Student: This target seems to ask for two things at once. Its helices offer a greasy patch with a tyrosine in it, while lysine, arginine and polar groups sit around the edge. A binder has to fill the first and find partners for the second. The target is a plasmid stabilization system protein from Candidatus Gottesmanbacteria, possibly one domain of it.
Target sequence: MFRIVLRNNAKKFLQKLSRDQYLRFSTALHKLSVDPTGGDVKKLRGDLPGAYRLRVGKWRVLFIRKDDERCIDIITIEKRGDIY
The binder is a nanobody, numbered here straight along its chain.
Starting nanobody: DVQLVESGGGLVNPGGSLRLSCAASGRTFSVSPYGWFRQAPGKEREFVVAIDFVDRTKDAVSLEGRFTISRDNAKNTVYLQINSLRPEDTAVYYCASRLPFSVGPLDRPENYPYWGQGTLVTVSS

Computed backbone of the complex, before any changes:
């Protein structure tokens, strides 16, 4: 199981969620810690090594995967675009 | 497979302060909820204070904010700060842990599968 570290922006986002969304994200993060390639995960393009996003509904969880430390560093959670 | 070891209990005077520690094992410390419970002689175990995996806290209203939970992810340690100690605070204090990423009411002991052995706090009368 990968160790999860929540950076402050991600933690603040999770603190403000409704009960249903909090459960949804907690389930998604748990699955990510067990299998960081499972779920709706894509590697981010560019020069930033080990950067990925996990899609949860209309949100994306941005994280760095550090395989040598077996660690997932959750940087932030953001809404995908300005969709209405 | 979480192991919890409380320490820091002892005899204190009324009005004093005490900090209890709970050393936790495993790789899930930073994303596990923790709670402090206590059991006075002849009484049911009661909720004191808890912290969820995103650091939101809940405390027992009857304790008037005298009990504060915190954690140090670098040391895998949860703390209970007890201020303005009263003789009715005399109890065995237990650290408890929930499964990583678990949600639901923080104040229910049935939601905590892992428990320490307890540390005795005695407030002199």
């Amino acid at each position: 199981m990968f160790r999860i570290v929540l950076r402050n922006n991600a933690k603040k986002f999770l603190q403000k969620l409704s009960r249903d969304q909090y459960l949804r994200f907690s389930t998604a993060l748990h699955k990510l810690s067990v299998d960081p390639t499972g779920g709706d995960v894509k590697k981010l393009r560019g020069d930033l090594p080990g950067a990925y996003r996990l899609r949860v509904g209309k949100w994306r969880v941005l994280f760095i995967r550090k395989d040598d430390e077996r660690c997932i560093d959750i940087i932030t959670i953001e809404k995908r675009g300005d969709i209405y | 497979d979480v192991q919890l070891v409380e320490s820091g209990g002892g005899l204190v005077n009324p009005g004093g302060s005490l900090r209890l520690s709970c050393a936790a094992s495993g790789r899930t410390f930073s994303v596990s909820p923790y709670g402090w419970f206590r059991q006075a002689p002849g009484k049911e175990r009661e909720f004191v204070v808890a912290i969820d995996f995103v650091d939101r806290t809940k405390d027992a209203v009857s304790l008037e904010g005298r009990f504060t939970i915190s954690r140090d992810n670098a040391k895998n340690t949860v703390y209970l700060q007890i201020n303005s100690l009263r003789p009715e605070d005399t109890a065995v204090y237990y650290c408890a842990s929930r499964l990583p990423f678990s949600v639901g009411p923080l104040d229910r002991p049935e939601n905590y599968p892992y428990w320490g052995q307890g540390t005795l706090v005695t407030v002199s009368s």

Tutor: Every structure here, and every gain, loss or tie in binding, is a computed estimate rather than a measurement. The starting nanobody is the first running best, and each design is compared with whichever holds that place.

Student: Take Phe53→Ala, Asp55→Asn and Arg56→Lys in CDR2, with Val103→Thr in CDR3. Is this design predicted to bind more strongly or more weakly than the running best?

Tutor: Before the change, Phe53 packs on the target's Leu6, Tyr22 and Ser26, Asp55 forms a salt bridge with Lys11, Arg56 lies on Gln15 and Tyr22, and Val103 on Tyr22 and Leu23. The prediction is much weaker, so the start stays. The model can't settle on a way for this design to dock, so there are no new contacts to read. Lost greasy surface and a lost charge probably both matter, but the four replacements can't be separated.

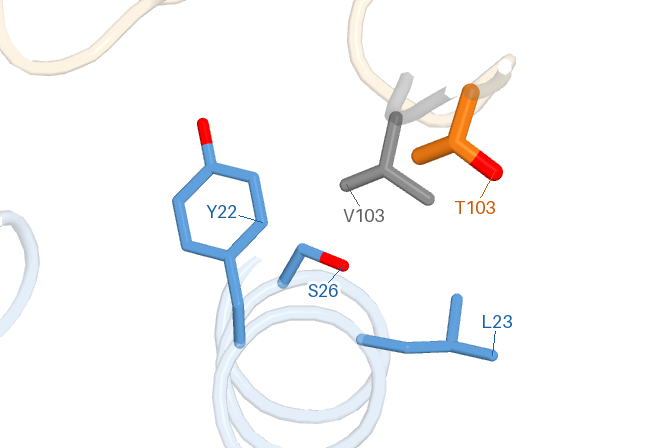
Val103→Thr, with the old side chain gray, the new one orange and the target's Tyr22, Leu23 and Ser26 blue, laid onto the earlier pose. These views use one predicted model apiece and draw its polar contacts as dashes; the text goes by what most predictions agree on, which may be fewer bonds.

Student: Next, Arg27→Thr and Thr28→Ser in CDR1, with Pro100→Ser and Phe101→Ile in CDR3. How would binding be expected to shift?

Tutor: Arg27's side chain hydrogen-bonds to the backbone of Glu69 and Arg70, despite sitting near the like-charged Arg3. Thr28 and Pro100 touch Met1, and Phe101 packs on Ile4, Ser26, Leu29 and His30. Binding would probably weaken by a lot, and the start is kept. No docked arrangement is trustworthy. Threonine is too short to replace arginine's reach, and isoleucine lacks an aromatic ring; either could contribute.

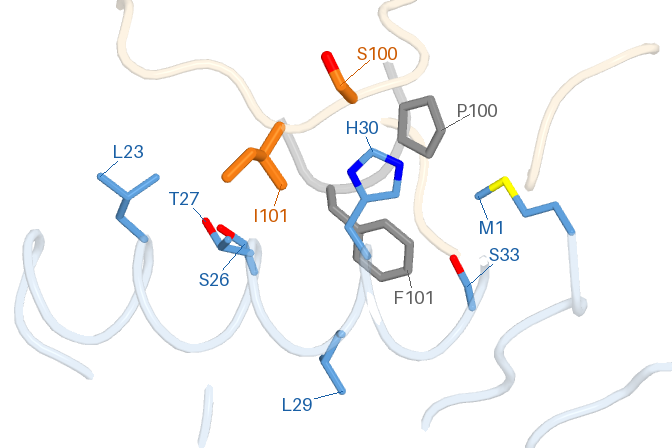
Phe101→Ile and Pro100→Ser, laid onto the earlier pose, near the target's Met1, Leu23, Ser26, Thr27, Leu29, His30 and Ser33.

Student: What do Phe53→Trp, Arg56→Asn, Pro105→Arg and Glu110→Ser do to predicted binding?

Tutor: Phe53 and Arg56 have the contacts already described; Pro105 and Glu110, in CDR3, have no steady ones. The design is predicted to bind more strongly, and all four replacements carry forward. Trp53 keeps Leu6, Tyr22 and Ser26, adds Leu14, Phe25 and Leu29, and hydrogen-bonds to Tyr22. Asn56 keeps only Gln15, while 105 and 110 still touch nothing steadily. The larger aromatic side chain is a likely contributor, though not an isolated one.

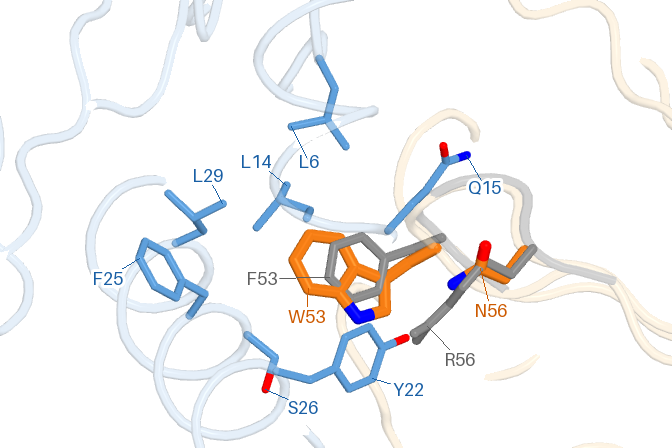
Phe53→Trp and Arg56→Asn beside the target's Leu6, Leu14, Gln15, Tyr22, Phe25, Ser26 and Leu29.

Student: Now Ser102→Ile alone, in CDR3. Stronger or weaker than the running best, by prediction?

Tutor: Ser102 has no steady target contact. Even so, the design is predicted to be much weaker, and it is dropped. Its docking can't be modelled with confidence. Contacts don't explain the loss; a bulky greasy side chain may disturb the loop itself.

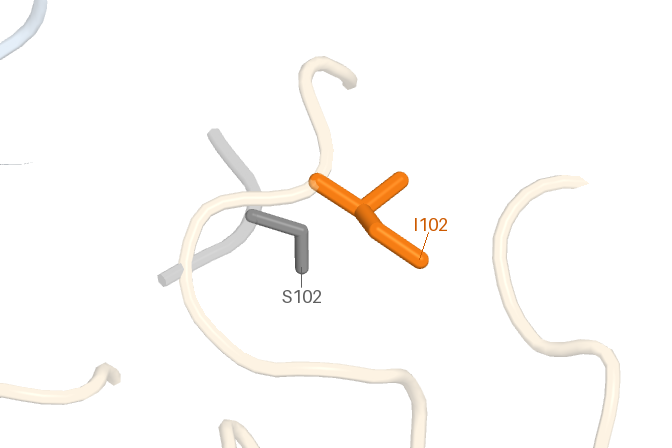
Ser102→Ile, laid onto the earlier pose, with no target residue close enough to be drawn.

Student: Ser32→Thr and Tyr34→Met in CDR1, plus Gly104→Ala in CDR3. Where would binding be expected to go?

Tutor: None of the three old residues holds a steady target contact. Binding would probably strengthen, and all three replacements are kept. The new residues don't touch the target steadily either, but others gain hydrogen bonds: Asn56's side chain to the backbone of Gln15, and the backbones of Phe101 and Val103 to Ser26 and Arg19. The replacements may act indirectly, through loop shape.

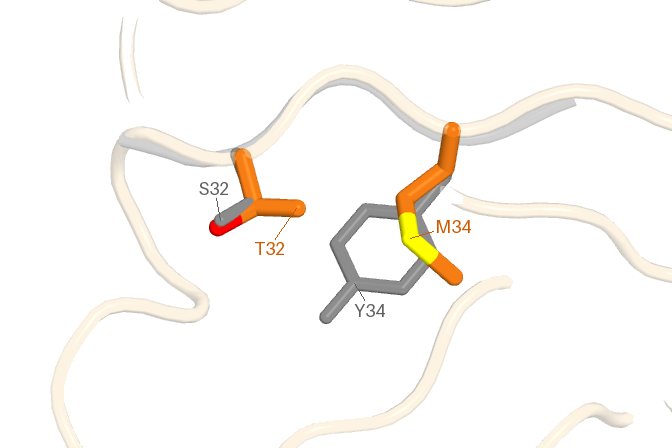
Ser32→Thr and Tyr34→Met, with no target residue close enough to be drawn.

Student: What do Arg27→Ser, Phe101→Leu and Val103→Leu do to predicted binding?

Tutor: Arg27 still holds the backbone of Glu69 and Arg70. Phe101 packs on Ile4, Leu29 and His30, and Val103 on Tyr22 and Leu23, both with their backbone bonds. Predicted binding weakens greatly, so the running best stands. The modelled complex is too uncertain to give contacts. Serine can't match arginine's length or charge, and leucine is greasy but not aromatic; the shares are unknown.

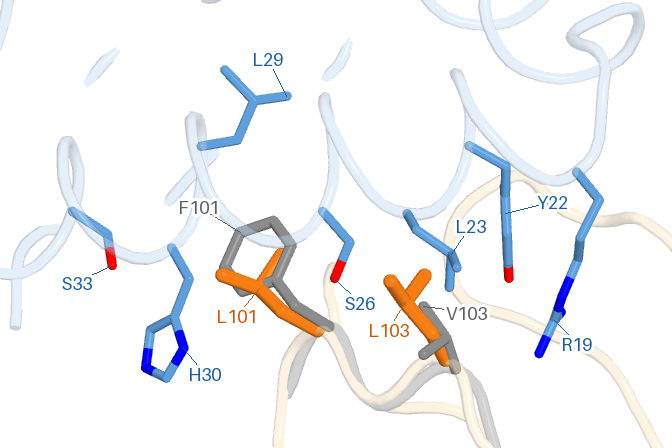
Phe101→Leu and Val103→Leu, laid onto the earlier pose, near the target's Arg19, Tyr22, Leu23, Ser26, Leu29, His30 and Ser33.

Student: Suppose only Ala104→Gly is made, restoring the starting residue. Is that design predicted to be stronger or weaker?

Tutor: Ala104 has no steady contact with the target. The answer is neither: it comes out about level, and the running best keeps Ala104. Gly104 makes no contact, and Val103 loses its backbone bond to Arg19. That bond seems to count for little here, and Gly104→Ala alone probably doesn't explain the earlier gain.

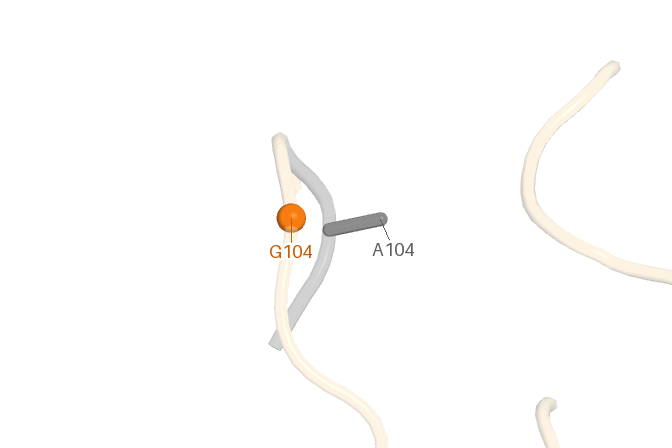
Ala104→Gly, with no target residue close enough to be drawn.

Student: How would binding be expected to respond to Trp53→Phe, Asn56→Arg and Arg105→Pro together?

Tutor: Trp53 covers the greasy patch and bonds to Tyr22, Asn56 holds Gln15, and Arg105 touches nothing steadily. Binding would likely weaken, so the design is set aside. Phe53 reaches only Tyr22 and Ser26. Arg56 keeps Gln15 and adds packing and a hydrogen bond with Tyr22, yet that doesn't rescue the design. The smaller ring's lost coverage is a plausible reason.

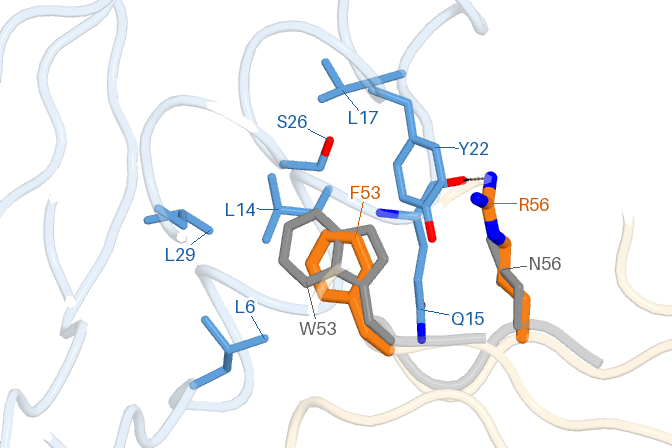
Trp53→Phe and Asn56→Arg beside the target's Leu6, Leu14, Gln15, Leu17, Tyr22, Ser26 and Leu29.

Student: What does Arg98→Gln, in CDR3, do to predicted binding?

Tutor: Arg98 makes no steady target contact. The replacement strengthens predicted binding by a large margin, and Gln98 is carried forward. Gln98 doesn't touch the target steadily either. It removes a positive charge while staying polar, but the contacts don't show why that helps.

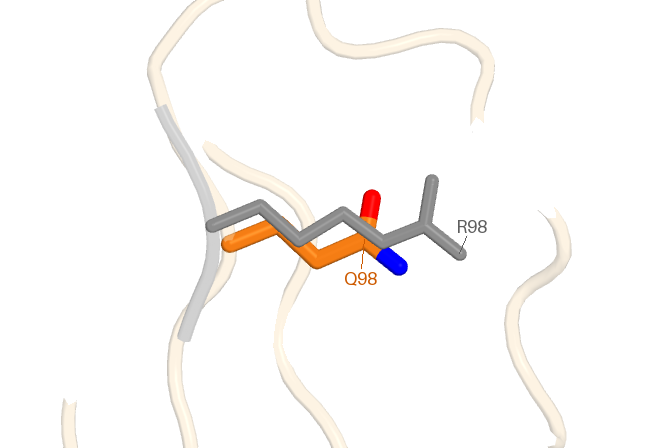
Arg98→Gln, with no target residue close enough to be drawn.

Student: And Asp52→Tyr alone, in CDR2: a stronger or weaker binder, as modelled?

Tutor: Asp52 hydrogen-bonds to Tyr22. The design is predicted to be much weaker and is not kept. No reliable pose emerges. Tyrosine is far bulkier than aspartate and carries no negative charge, so it probably fits poorly in that spot.

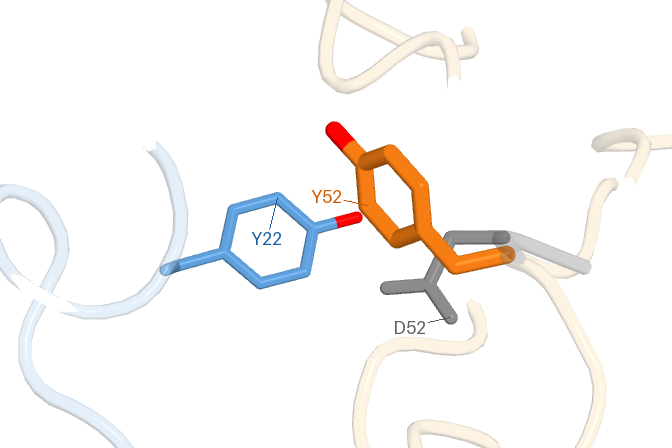
Asp52→Tyr, laid onto the earlier pose, near the target's Tyr22.

Student: Trp53→Phe was seen earlier in company. How would it be expected to shift binding by itself?

Tutor: Trp53 packs on Leu6, Leu14, Tyr22, Phe25, Ser26 and Leu29, with its bond to Tyr22. Binding would probably weaken a great deal, so Trp53 stays. Phe53 keeps only Tyr22 and Ser26, and Phe101's new contact with Ser33 doesn't make up for it. Here the effect is isolated: tryptophan's greater size and its hydrogen bond likely both count.

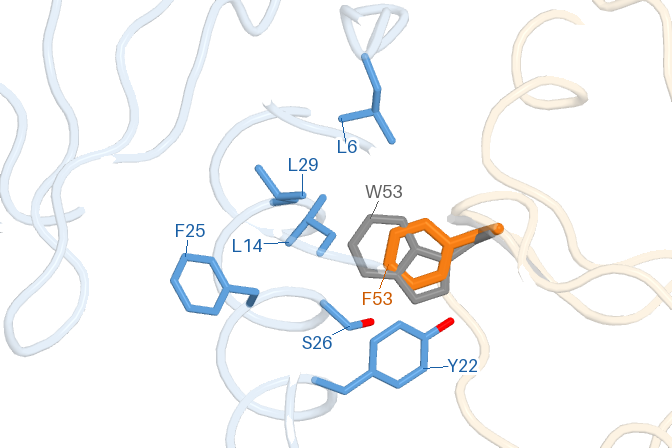
Trp53→Phe beside the target's Leu6, Leu14, Tyr22, Phe25, Ser26 and Leu29.

Student: What do Thr28→Lys, Ser30→Gly and Asp55→Val do to predicted binding?

Tutor: Thr28 touches Met1, Ser30's side chain hydrogen-bonds to the backbone of Ile4, and Asp55 pairs with Lys11. Together the replacements weaken predicted binding sharply, and none is kept. The binding mode is left unresolved. Valine can't form a salt bridge with lysine, and glycine has no side chain to offer a bond; either loss may contribute.

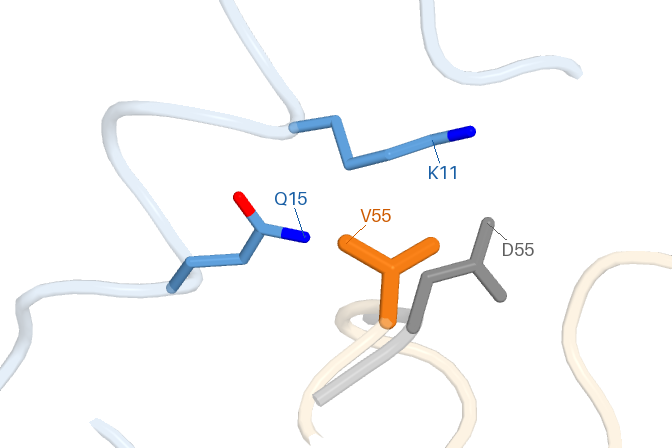
Asp55→Val, laid onto the earlier pose, near the target's Lys11 and Gln15.

Student: Arg27→Ile, Asp52→Asn, Asn56→Tyr and Phe101→Leu. Is the prediction stronger or weaker than the running best?

Tutor: Arg27 holds the backbone of Glu69 and Arg70, Asp52 bonds to Tyr22, Asn56 holds Gln15, and Phe101 packs on Ile4, Leu29 and His30. The prediction is much weaker, and the running best is unchanged. Nothing dependable can be said of the new contacts. Isoleucine can't replace arginine's polar bonds, which may be part of the cause.

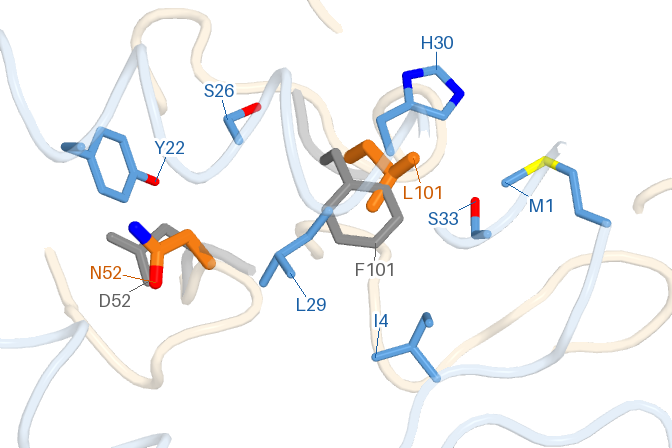
Phe101→Leu and Asp52→Asn, laid onto the earlier pose, near the target's Met1, Ile4, Tyr22, Ser26, Leu29, His30 and Ser33.

Student: How would Thr28→Tyr, Val31→Leu, Asp52→Ala and Asn56→Asp be expected to change binding?

Tutor: Thr28 packs on Met1 and Val31, also in CDR1, on Ile4; Asp52 bonds to Tyr22 and Asn56 to Gln15's backbone. Binding would likely weaken severely, so all four are discarded. The model finds no convincing fit. Alanine can't hydrogen-bond through its side chain as Asp52 does, one possible cause among four.

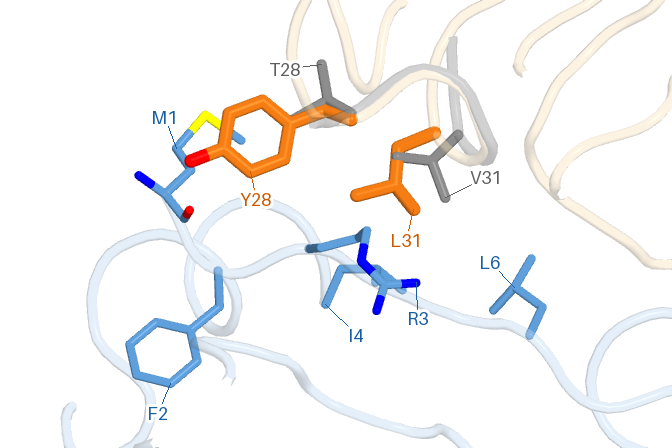
Thr28→Tyr and Val31→Leu, laid onto the earlier pose, near the target's Met1, Phe2, Arg3, Ile4 and Leu6.

Student: What about Val31→Ile, Pro100→Leu, Phe101→Val and Ser102→Gly: what do they do to predicted binding?

Tutor: Val31 and Phe101 pack on Ile4, with Phe101 also on Leu29 and His30. Pro100 only grazes Met1 and His30, and Ser102 grazes Tyr22. Predicted binding weakens heavily, and the running best holds. Again the pose is too doubtful to read. Valine is smaller than phenylalanine and has no ring, so lost packing at 101 is a reasonable suspicion.

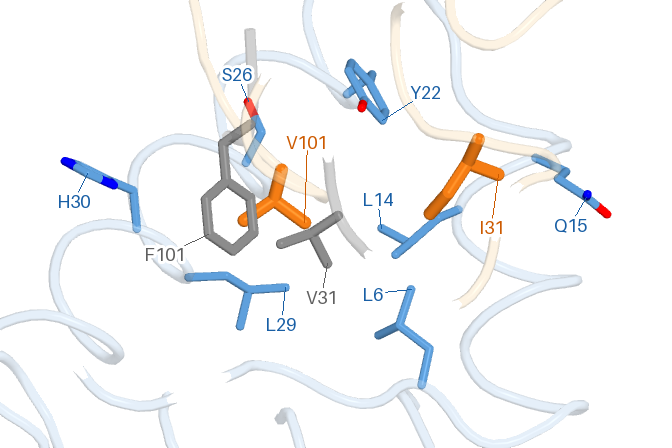
Phe101→Val and Val31→Ile, with the target's Leu6, Leu14, Gln15, Tyr22, Ser26, Leu29 and His30.

Student: Arg27→Leu, Ser30→Tyr, Val31→Ile and Asn56→Ser. Stronger or weaker, as predicted?

Tutor: Arg27 and Ser30 hydrogen-bond to target backbone, Val31 packs on Ile4, and Asn56 holds Gln15. The design is predicted to be much weaker, and nothing carries over. Its placement on the target stays unclear. Leucine gives up arginine's charge and hydrogen bonding, a likely but unproven factor.

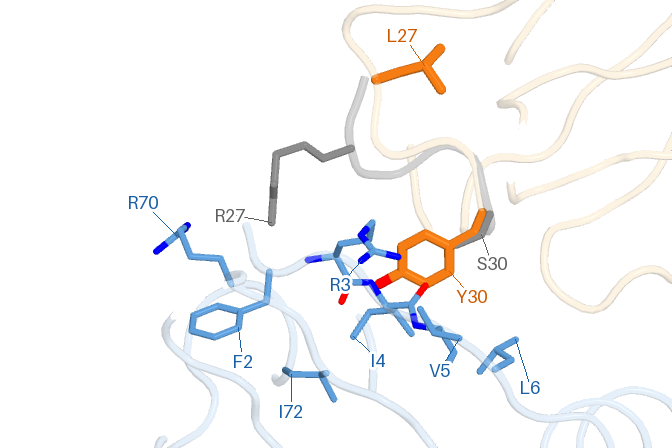
Arg27→Leu and Ser30→Tyr, laid onto the earlier pose, near the target's Phe2, Arg3, Ile4, Val5, Leu6, Arg70 and Ile72.

Student: How would binding be expected to shift with Ser30→Val, Val54→Pro and Val103→Ser?

Tutor: Ser30 bonds to Ile4's backbone. Val54 packs on Leu14, Gln15 and Tyr22, and its own backbone bonds to Gln15. Val103 packs on Tyr22 and Leu23. Binding would probably weaken drastically, so the running best remains. No new contacts can be trusted. Proline stiffens the backbone, which may upset position 54, but the three aren't separated.

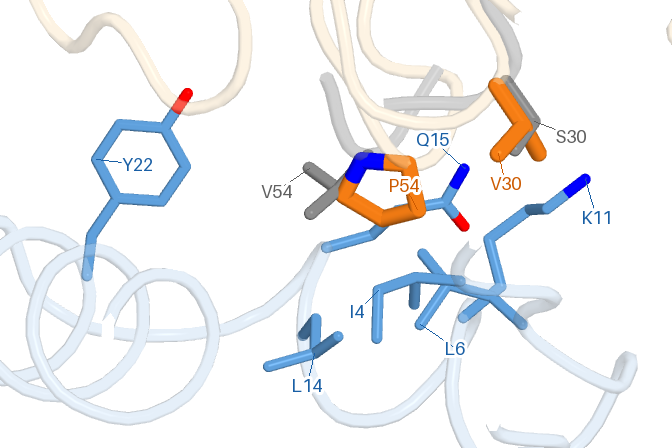
Val54→Pro and Ser30→Val, laid onto the earlier pose, near the target's Ile4, Leu6, Lys11, Leu14, Gln15 and Tyr22.

Student: Which design is the best overall, then?

Tutor: It is the one with Trp53, Asn56, Arg105, Ser110, Thr32, Met34, Ala104 and Gln98, predicted to bind much more strongly than the start.
Final nanobody: DVQLVESGGGLVNPGGSLRLSCAASGRTFSVTPMGWFRQAPGKEREFVVAIDWVDNTKDAVSLEGRFTISRDNAKNTVYLQINSLRPEDTAVYYCASQLPFSVARLDRPSNYPYWGQGTLVTVSS

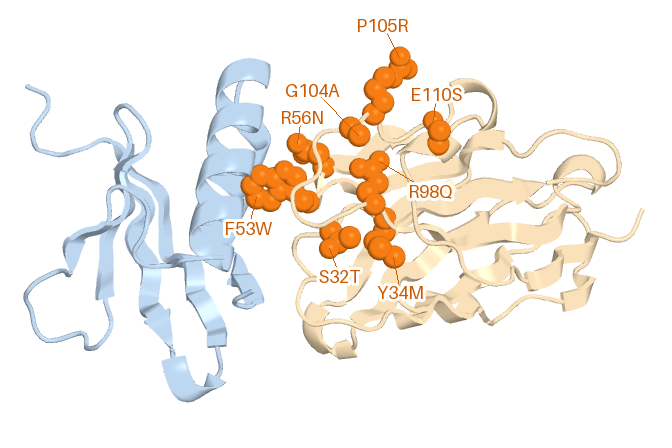
The whole final complex, with the target pale blue, the binder pale orange and the side chains that differ from the start shown as orange spheres.

Student: What does this target want from a binder?

Tutor: The predictions favor a large aromatic at 53, where tryptophan covers the greasy patch and bonds to Tyr22; phenylalanine alone does much worse. They favor aspartate at 52: tyrosine fails by itself, and asparagine and alanine fail in groups. Ser102 is best left alone, since isoleucine there is costly even without a steady contact to lose. Gln98 beats arginine for reasons the contacts don't reveal.

Other lessons are less certain, because the replacements came in groups. Keep an acid at 55 for Lys11, arginine at 27 and serine at 30 for the target's backbone, phenylalanine at 101, and valine at 31, 54 and 103 for packing. Every replacement tried at these positions sits in a losing group. Asn56 serves well beside Gln15, while position 104 accepts glycine or alanine. Above all, avoid trimming the greasy contacts or trading away the charged and polar partners around them.